# Minibinder design against a DUF1697 domain-containing protein from Actinomycetes

Target sequence: MAKYAVLLRGVNVGGHGKLAMPDLRRVLESLGYMDVSTYLQSGNAVITTSDGDPERVSRRISDGLLRELGISPDVLVRTGAELATLVADNPFSEAVAQPKLLHVIFLSAQPDAGHVDIETADGEFSIGDRAVYLRYRVSPGQSRLADLVLRPLLRGRPDLTTTARNWNTVEALHKMTN

Starting binder: MDEIFEEYMDELRRIAASGKLKQEDKEFIKDILKEHAKYKKTGNEDELNDDFFLNLQLFIRKLQ

The predicted pose of the binder on its target:
């Protein structure tokens, strides 16, 4: 049995969503997943399953959401082990003290990091395993940091799905899956 | 704050006017515009989701 964090892209923008968390939990349970829980209302869930294939898990969730709720948000999944490694590999350990200024962009596949050569006063970045850490020195809403990093990474990669979470959410999902 | 935010909102409006979007992307843009209008009336950043600005930027780049 494995625990997966499930991250949906772009649901419930501004805290008022089309996807109720009870409906998300119900769909995940109907797919046969166990220990289904959600975190906040931003499309974060945790499931338990014997399915060891993350790509199959993400496809089944996507298909289930479409079938039962008529929505097709992008779905990314991470195992508990993957989240534990991501947390351990955080290159900005001191930034955890200001977790709303430390973000992770999750990607569906590894980006080509050789294209990113940017420097900005707004903050720093580091590319991990299918993830980008962003350490802000200003509010994310006052910064182009994410855009400057992602534009070269996503160029020519329409296959890449991305979604971002601040460190409070990353830590919560880590705890819920470990 | 507003200058960078409004630049991304203007880009989003241009994308919406293209008319080449999936229905779900159209619905997502409507939600963003609604939250932006609320923000402009109140000036209250706290009504926005903590990850709103990052996911707005991610969404725009996915559509380009």
């Amino acid at each position: 049995m494995a625990k997966y964090a499930v991250l949906l892209r772009g649901v419930n923008v501004g805290g008022h969503g089309k996807l109720a968390m009870p409906d998300l939990r119900r769909v995940l349970e109907s797919l046969g997943y166990m220990d289904v829980s959600t975190y906040l209302q931003s499309g974060n869930a945790v499931i338990t399953t014997s399915d060891g294939d993350p790509e199959r898990v993400s496809r089944r969730i996507s298909d289930g959401l479409l079938r039962e709720l008529g929505i097709s948000p992008d779905v990314l999944v991470r195992t508990g082990a993957e989240l534990a490694t991501l947390v351990a590999d955080n290159p900005f350990s001191e930034a955890v003290a200001q977790p709303k200024l430390l973000h992770v962009i999750f990607l569906s596949a590894q980006p080509d990091a050789g294209h990113v050569d940017i420097e900005t006063a707004d903050g720093e970045f580091s590319i991990g395993d299918r993830a980008v850490y962003l350490r802000y020195r200003v509010s994310p809403g006052q910064s182009r940091l994410a855009d400057l990093v992602l534009r070269p990474l996503l160029r020519g990669r329409p296959d890449l799905t991305t979604t971002a979470r601040n460190w409070n959410t990353v830590e919560a999902l880590h705890k819920m899956t470990n | 704050m507003d200058e960078i935010f409004e630049e991304y909102m203007d880009e989003l409006r241009r994308i919406a006017a293209s008319g080449k979007l999936k229905q779900e992307d159209k619905e997502f843009i409507k939600d963003i515009l609604k939250e932006h209008a609320k923000y402009k009336k109140t000036g209250n950043e706290d009504e926005l989701n903590d990850d709103f600005f990052l996911n707005l930027q991610l969404f725009i780049r996915k559509l380009q």

All structures and effects on binding described here are computer predictions, not laboratory measurements.

## Helix 3 and its surroundings

Q: Step 1 takes the starting binder as the template, the best design so far. What happens with K38L in helix 2 and K62P in helix 3?

A: The variant ranks lower. Binder K62 lay against the target's R9 and formed a salt bridge with its D74, whereas proline only grazes target R151. L38 loses the lysine's faint contact with target H16. Proline lacks a backbone NH and may unsettle the end of the helix.

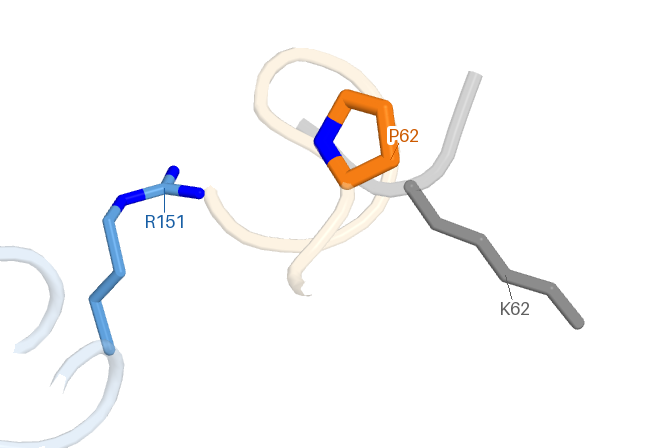
K62P near target R151, with the old binder laid onto the new pose, the old side chain gray, the new one orange and the target blue. In every panel, a dashed line is a polar contact in that particular model; the text goes by what most predictions agree on, which may be fewer bonds.

Q: Step 2 introduces D51E and Q57Y, both in helix 3. How does the interface respond?

A: The modelled interface improves. The longer E51 gives up aspartate's hydrogen bond to target H103 and reaches target T169, keeping a bond to the target's N166 backbone. Binder Q57 bonded to the backbone of target S143 and D147; tyrosine lies along the target's A146, D147 and L150 and hydrogen-bonds to D147. A ring with a polar tip plausibly suits this partly greasy, partly charged helix. Both mutations enter the template, with neither tested alone.

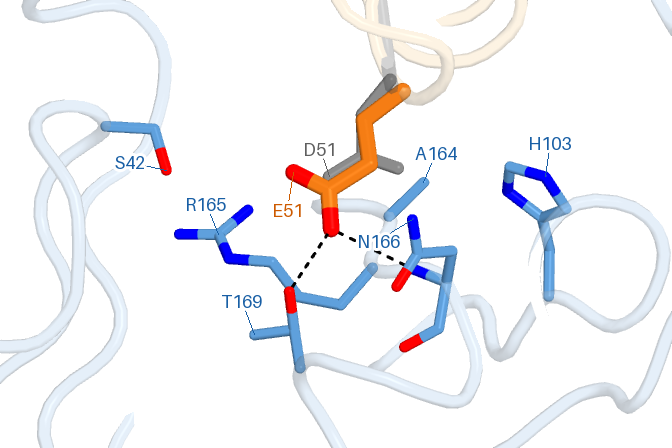
D51E among target H103, R165, N166 and T169.

Q: What comes of M1F at the binder's N-terminus and F59L in helix 3 in step 3?

A: The pair scores below the template. F1 rests against target G141 and Q142, where methionine only brushed Q142, and position 59 stays at the fringe of target R9. These contacts do not explain the decline.

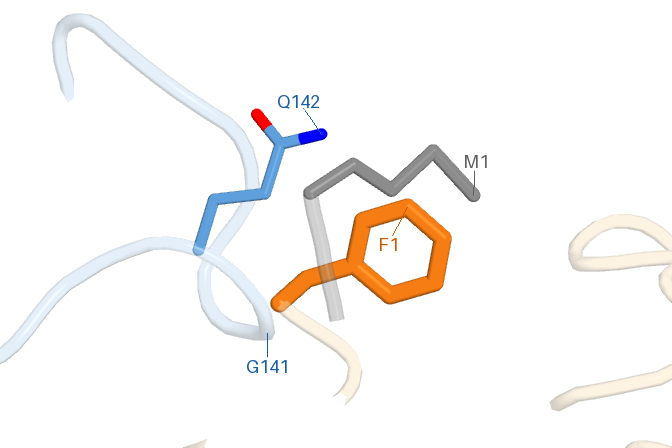
M1F beside target G141 and Q142.

Q: Step 4 combines E35D in helix 2 with F52L in helix 3. Where does it rank?

A: It ranks lower. The shorter acid at binder position 35 shifts from target V13 and G14 to G14 and H16. L52 still meets target V13, as phenylalanine did, but binder D31 loses contact with it. Thinner cover over this hydrophobic loop residue may be the cost.

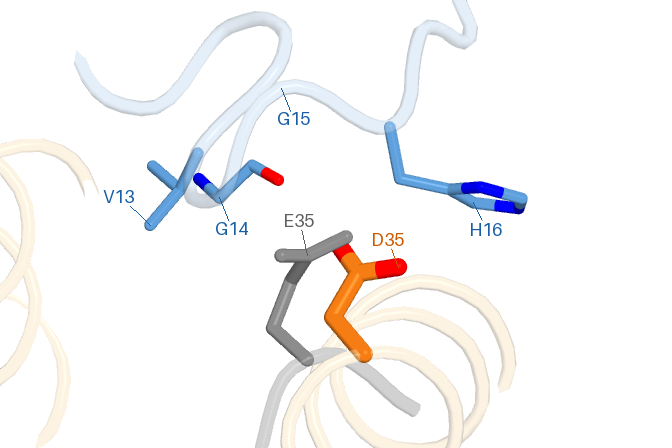
E35D along the target loop from V13 to H16.

## The middle of helix 3 and the N-terminal region

Q: How does the binder fare in step 5, with M1K at its N-terminus and L58E in helix 3?

A: The modelled interface deteriorates sharply. Binder L58 sat against the target's I105, T162, T163 and A164. Glutamate gains a salt bridge to target R9 and a hydrogen bond to the A164 backbone, but loses I105. K1 stays peripheral, like the methionine, so the likelier cause is a charge placed on a surface suited to a hydrocarbon.

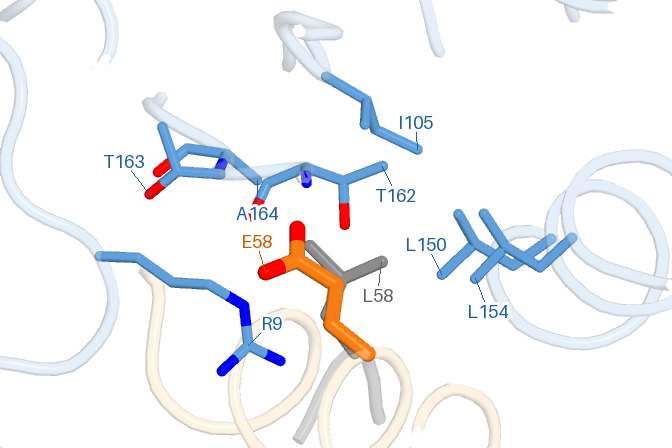
L58E with target R9, I105 and T162 to A164.

Q: Step 6 makes F53D and Y57N in helix 3. What follows?

A: The design ranks far lower, and the model cannot place it reliably on the target. In the template, binder F53 covers target P140 and G141, while Y57 spans target A146, D147 and L150. Small polar side chains probably cannot replace that ring surface, though the new contacts are unknown.

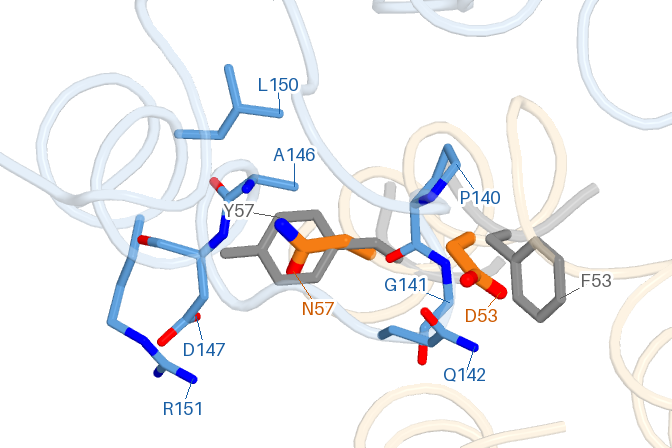
Y57N and F53D laid onto the earlier design's pose, near target P140, G141, A146, D147 and L150.

Q: In step 7, helix 1 receives I4V and helix 3 receives D50G. What is the effect?

A: This variant scores above the template. V4 keeps isoleucine's contacts with target Q142, S143 and R144 and adds a backbone-to-backbone hydrogen bond with G141. G50 gives up aspartate's contacts with target K100 and N166, only skimming H103 and P140. Binder D2 now bonds to target S139 and binder F5 meets target G141, while E51 loses its bond to target T169 and gains one from its backbone to H103. Smaller side chains may let the binder settle closer. Both mutations are carried forward.

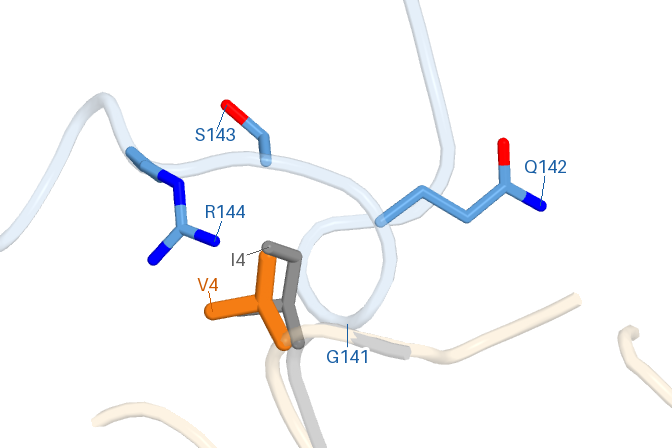
I4V against target G141, Q142, S143 and R144.

## Helix 2 and neighbouring contacts

Q: What does step 8 bring, with M1D at the N-terminus and E35S in helix 2?

A: It ranks below the new template. S35 exchanges glutamate's contact with target G14 for a hydrogen bond to the V13 backbone. D1 remains as marginal to target Q142 as methionine was, but binder D2 loses its hold on target S139 and G141, which may outweigh the new bond.

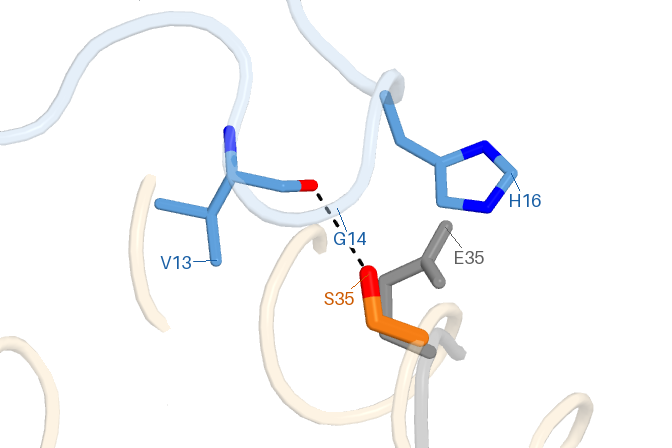
E35S near target V13, G14 and H16.

Q: Step 9 pairs A16V in helix 1 with D31S in helix 2. How do they compare with the template?

A: They score below it. Binder position 16 has no lasting target contact either way. D31 only skirted target V13, H16 and K18, whereas serine touches V13 and bonds to the H16 backbone. Binder K62 leaves target R9, but the contacts offer no clear explanation.

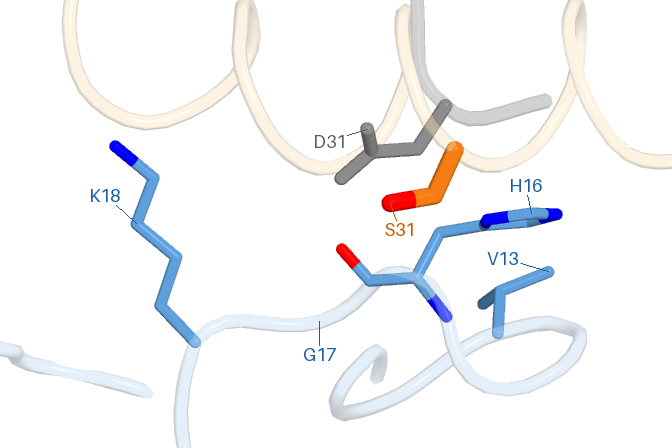
D31S beside target V13, H16 and K18.

Q: What happens in step 10, when E35S in helix 2 accompanies Y57K in helix 3?

A: The modelled interface deteriorates greatly. S35 now bonds to the backbone of target G14, the residue glutamate rested on. Binder Y57 lay across target A146, D147 and L150, bonding to D147 and the R151 backbone; lysine retains only A146 and forms no salt bridge with D147. Since E35S also featured in the milder decline of step 8, losing the ring is the likelier main cause.

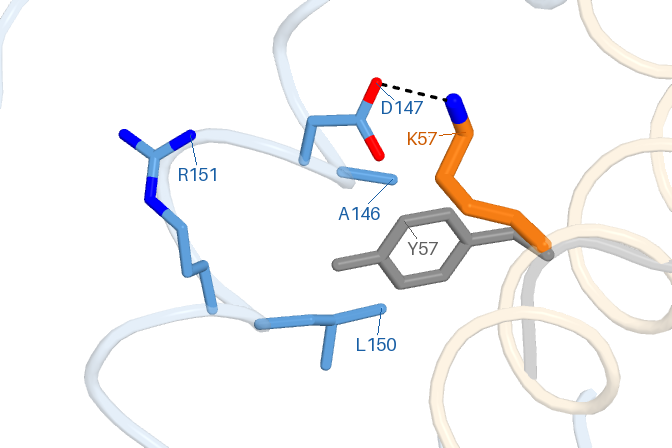
Y57K facing target A146, D147, L150 and R151.

Q: Step 11 tries F28L in helix 2 and F59A in helix 3. Where does that leave the design?

A: It ranks much lower. Binder F28 covered target G10 and V13, and leucine makes no persistent contact. A59 loses phenylalanine's slight touch on target R9. The lost cover over the loop may matter, but the rings could also support the binder's own fold.

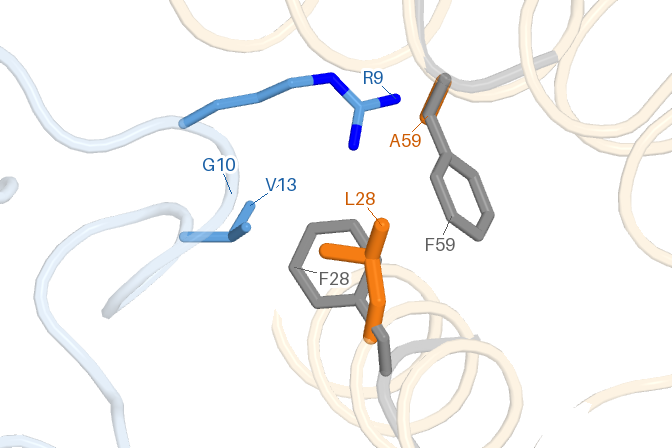
F28L and F59A near target R9, G10 and V13.

Q: How do D31Y and E35I, both in helix 2, perform in step 12?

A: Together they score below the template. Y31 leans on target V13, which aspartate only grazed, but I35 loses glutamate's contact with target G14. Binder K22 and E24 gain hydrogen bonds to target S72, while binder D2 and V4 lose theirs to target S139 and G141. The binder may have shifted at the expense of its N-terminal contacts.

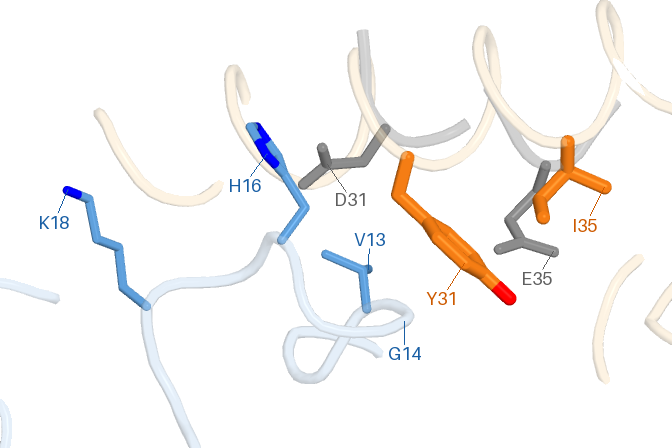
D31Y and E35I by target V13, G14, H16 and K18.

## The two ends of the binder

Q: Step 13 places E3K and V4I in helix 1. What changes?

A: The variant ranks about level with the template, which is retained. Binder position 3 hardly reaches target G141 with either charge. I4 reproduces valine's contacts with target Q142 to R144 and its backbone bond to G141. That bond therefore does not need valine, hinting that D50G contributed in step 7.

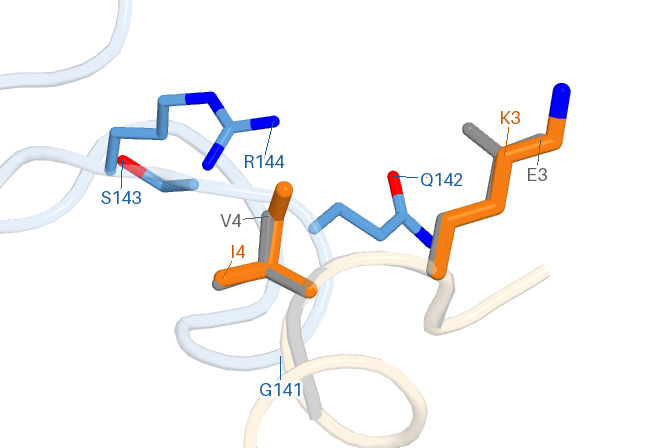
V4I and E3K alongside target G141 to R144.

Q: What results from Y57A and L58E, neighbours in helix 3, in step 14?

A: The design scores far below the template, and its position on the target is too uncertain to read contacts from. Alanine removes the ring that lay on target A146, D147 and L150, and glutamate replaces the leucine that met target I105, T162 and T163. As steps 5, 6 and 10 suggested, nonpolar bulk here appears important.

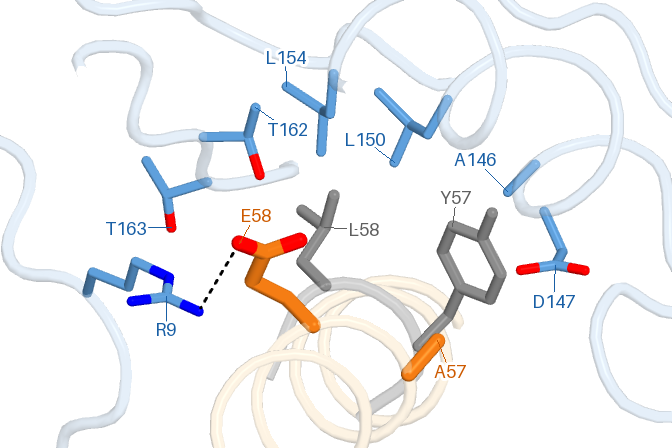
L58E and Y57A near target A146, D147, L150, T162 and T163.

Q: Step 15 brings D2L to the N-terminal loop and K38R to helix 2. How does the model respond?

A: The modelled interface deteriorates. L2 keeps aspartate's contact with target G141 and adds Q142, but its side chain cannot hydrogen-bond to S139. R38 loses lysine's fleeting contact with target G14. The missing polar link is a plausible reason.

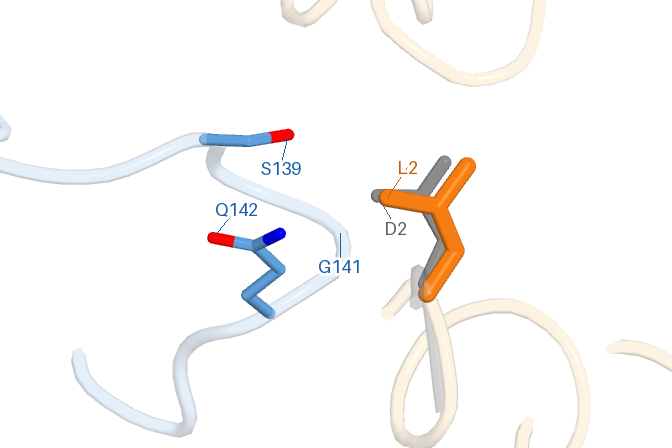
D2L next to target S139, G141 and Q142.

Q: In step 16, R61W and K62F alter the end of helix 3. What is the result?

A: The ranking is essentially unchanged, and the template stays. Binder R61 formed a salt bridge with target D147 but sat near the like-charged R151; tryptophan lies against target R151, L154 and R155. K62 touched target R9 and bonded to the backbone of P158 and L160; phenylalanine meets target L154 and T162. New nonpolar contact seems to offset the lost polar bonds.

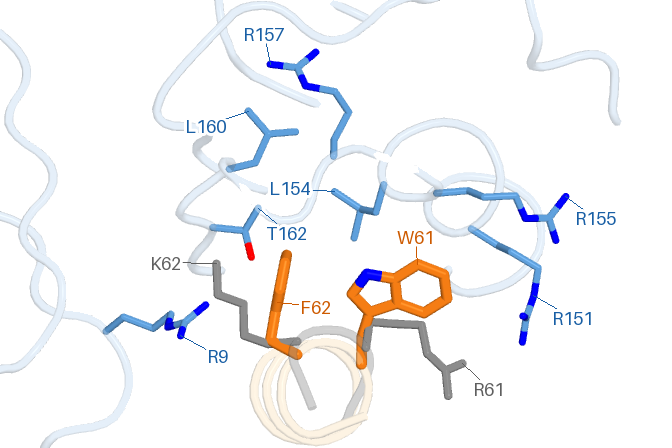
K62F and R61W among target R9, R151, L154, R155 and T162.

Q: What does step 17 show, with L48H in the loop before helix 3 and F53A within that helix?

A: This pair ranks lower. H48 loses leucine's light contact with target S139 and G141. Where binder F53 covered target P140 and G141, alanine scarcely reaches G141, and binder D2 switches its bond from target S139 to Q142. Proline and glycine offer a surface that a ring can lie against, which alanine probably leaves exposed.

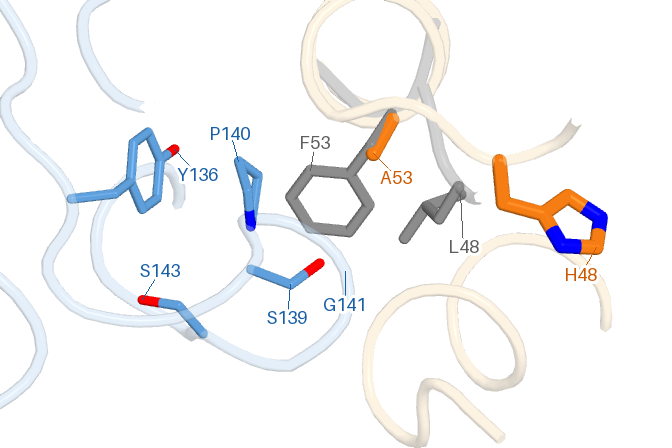
F53A and L48H near target S139, P140 and G141.

Q: Step 18 combines D2L in the N-terminal loop with V4Y in helix 1. How does it fare?

A: It scores far below the template. L2 loses aspartate's bond to target S139 and only brushes G141. Y4 still contacts target Q142 to R144, but valine's backbone bond to G141 disappears. D2L accompanied a smaller decline in step 15, so the bulky tyrosine may be holding the backbones apart.

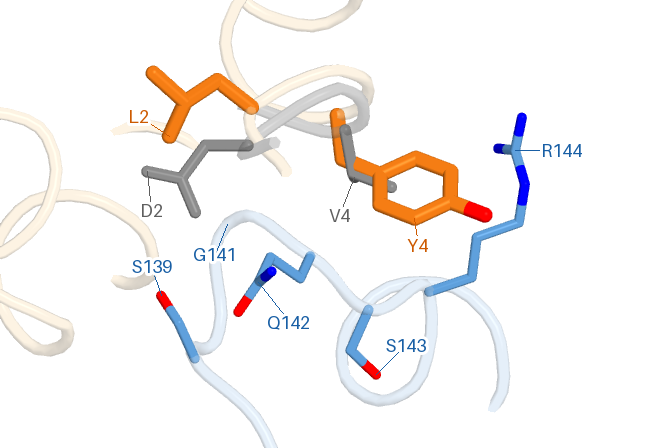
V4Y and D2L beside target S139 and G141 to R144.

## The interface as a whole

The best design comes from step 7 and carries I4V, D50G, D51E and Q57Y. It ranks far higher than the starting binder, and its interface is predicted with confidence.

Final binder: MDEVFEEYMDELRRIAASGKLKQEDKEFIKDILKEHAKYKKTGNEDELNGEFFLNLYLFIRKLQ

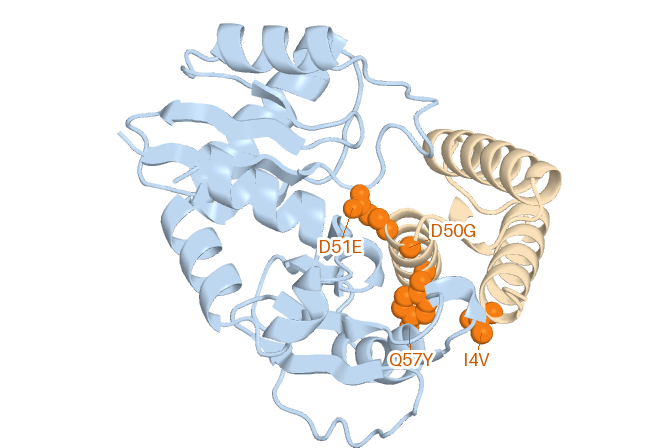
The whole final complex, with the target pale blue, the binder pale orange and side chains that differ from the start shown as orange spheres.

Because the mutations came in pairs, preferences at single positions are inferences. The predictions favor a binder whose helix 3 presents a largely nonpolar face: an aromatic ring at 53 over target P140 and G141, tyrosine at 57 along target A146, D147 and L150, and leucine at 58 against target I105, T162 and T163. Binder L54, never varied, fills the space by target H103, L134, Y136 and A164. Nearby, the favored design has glycine at 50 and glutamate at 51, which bonds to the target's N166 backbone.

On one flank, the predictions favor aspartate at binder position 2 for target S139, and valine or isoleucine at 4, with the backbone close to target G141. On the other, they favor phenylalanines at binder positions 28 and 52 around target V13, and glutamate at 35 beside target G14. Binder positions 61 and 62 accept either the basic or the aromatic pair.

The changes to avoid, on these predictions, are a charge at 58, replacing the rings at 28, 53 or 57, a bulky ring at 4 and proline at 62. An extra hydrogen bond or salt bridge is not expected to repay the loss of these close-fitting contacts.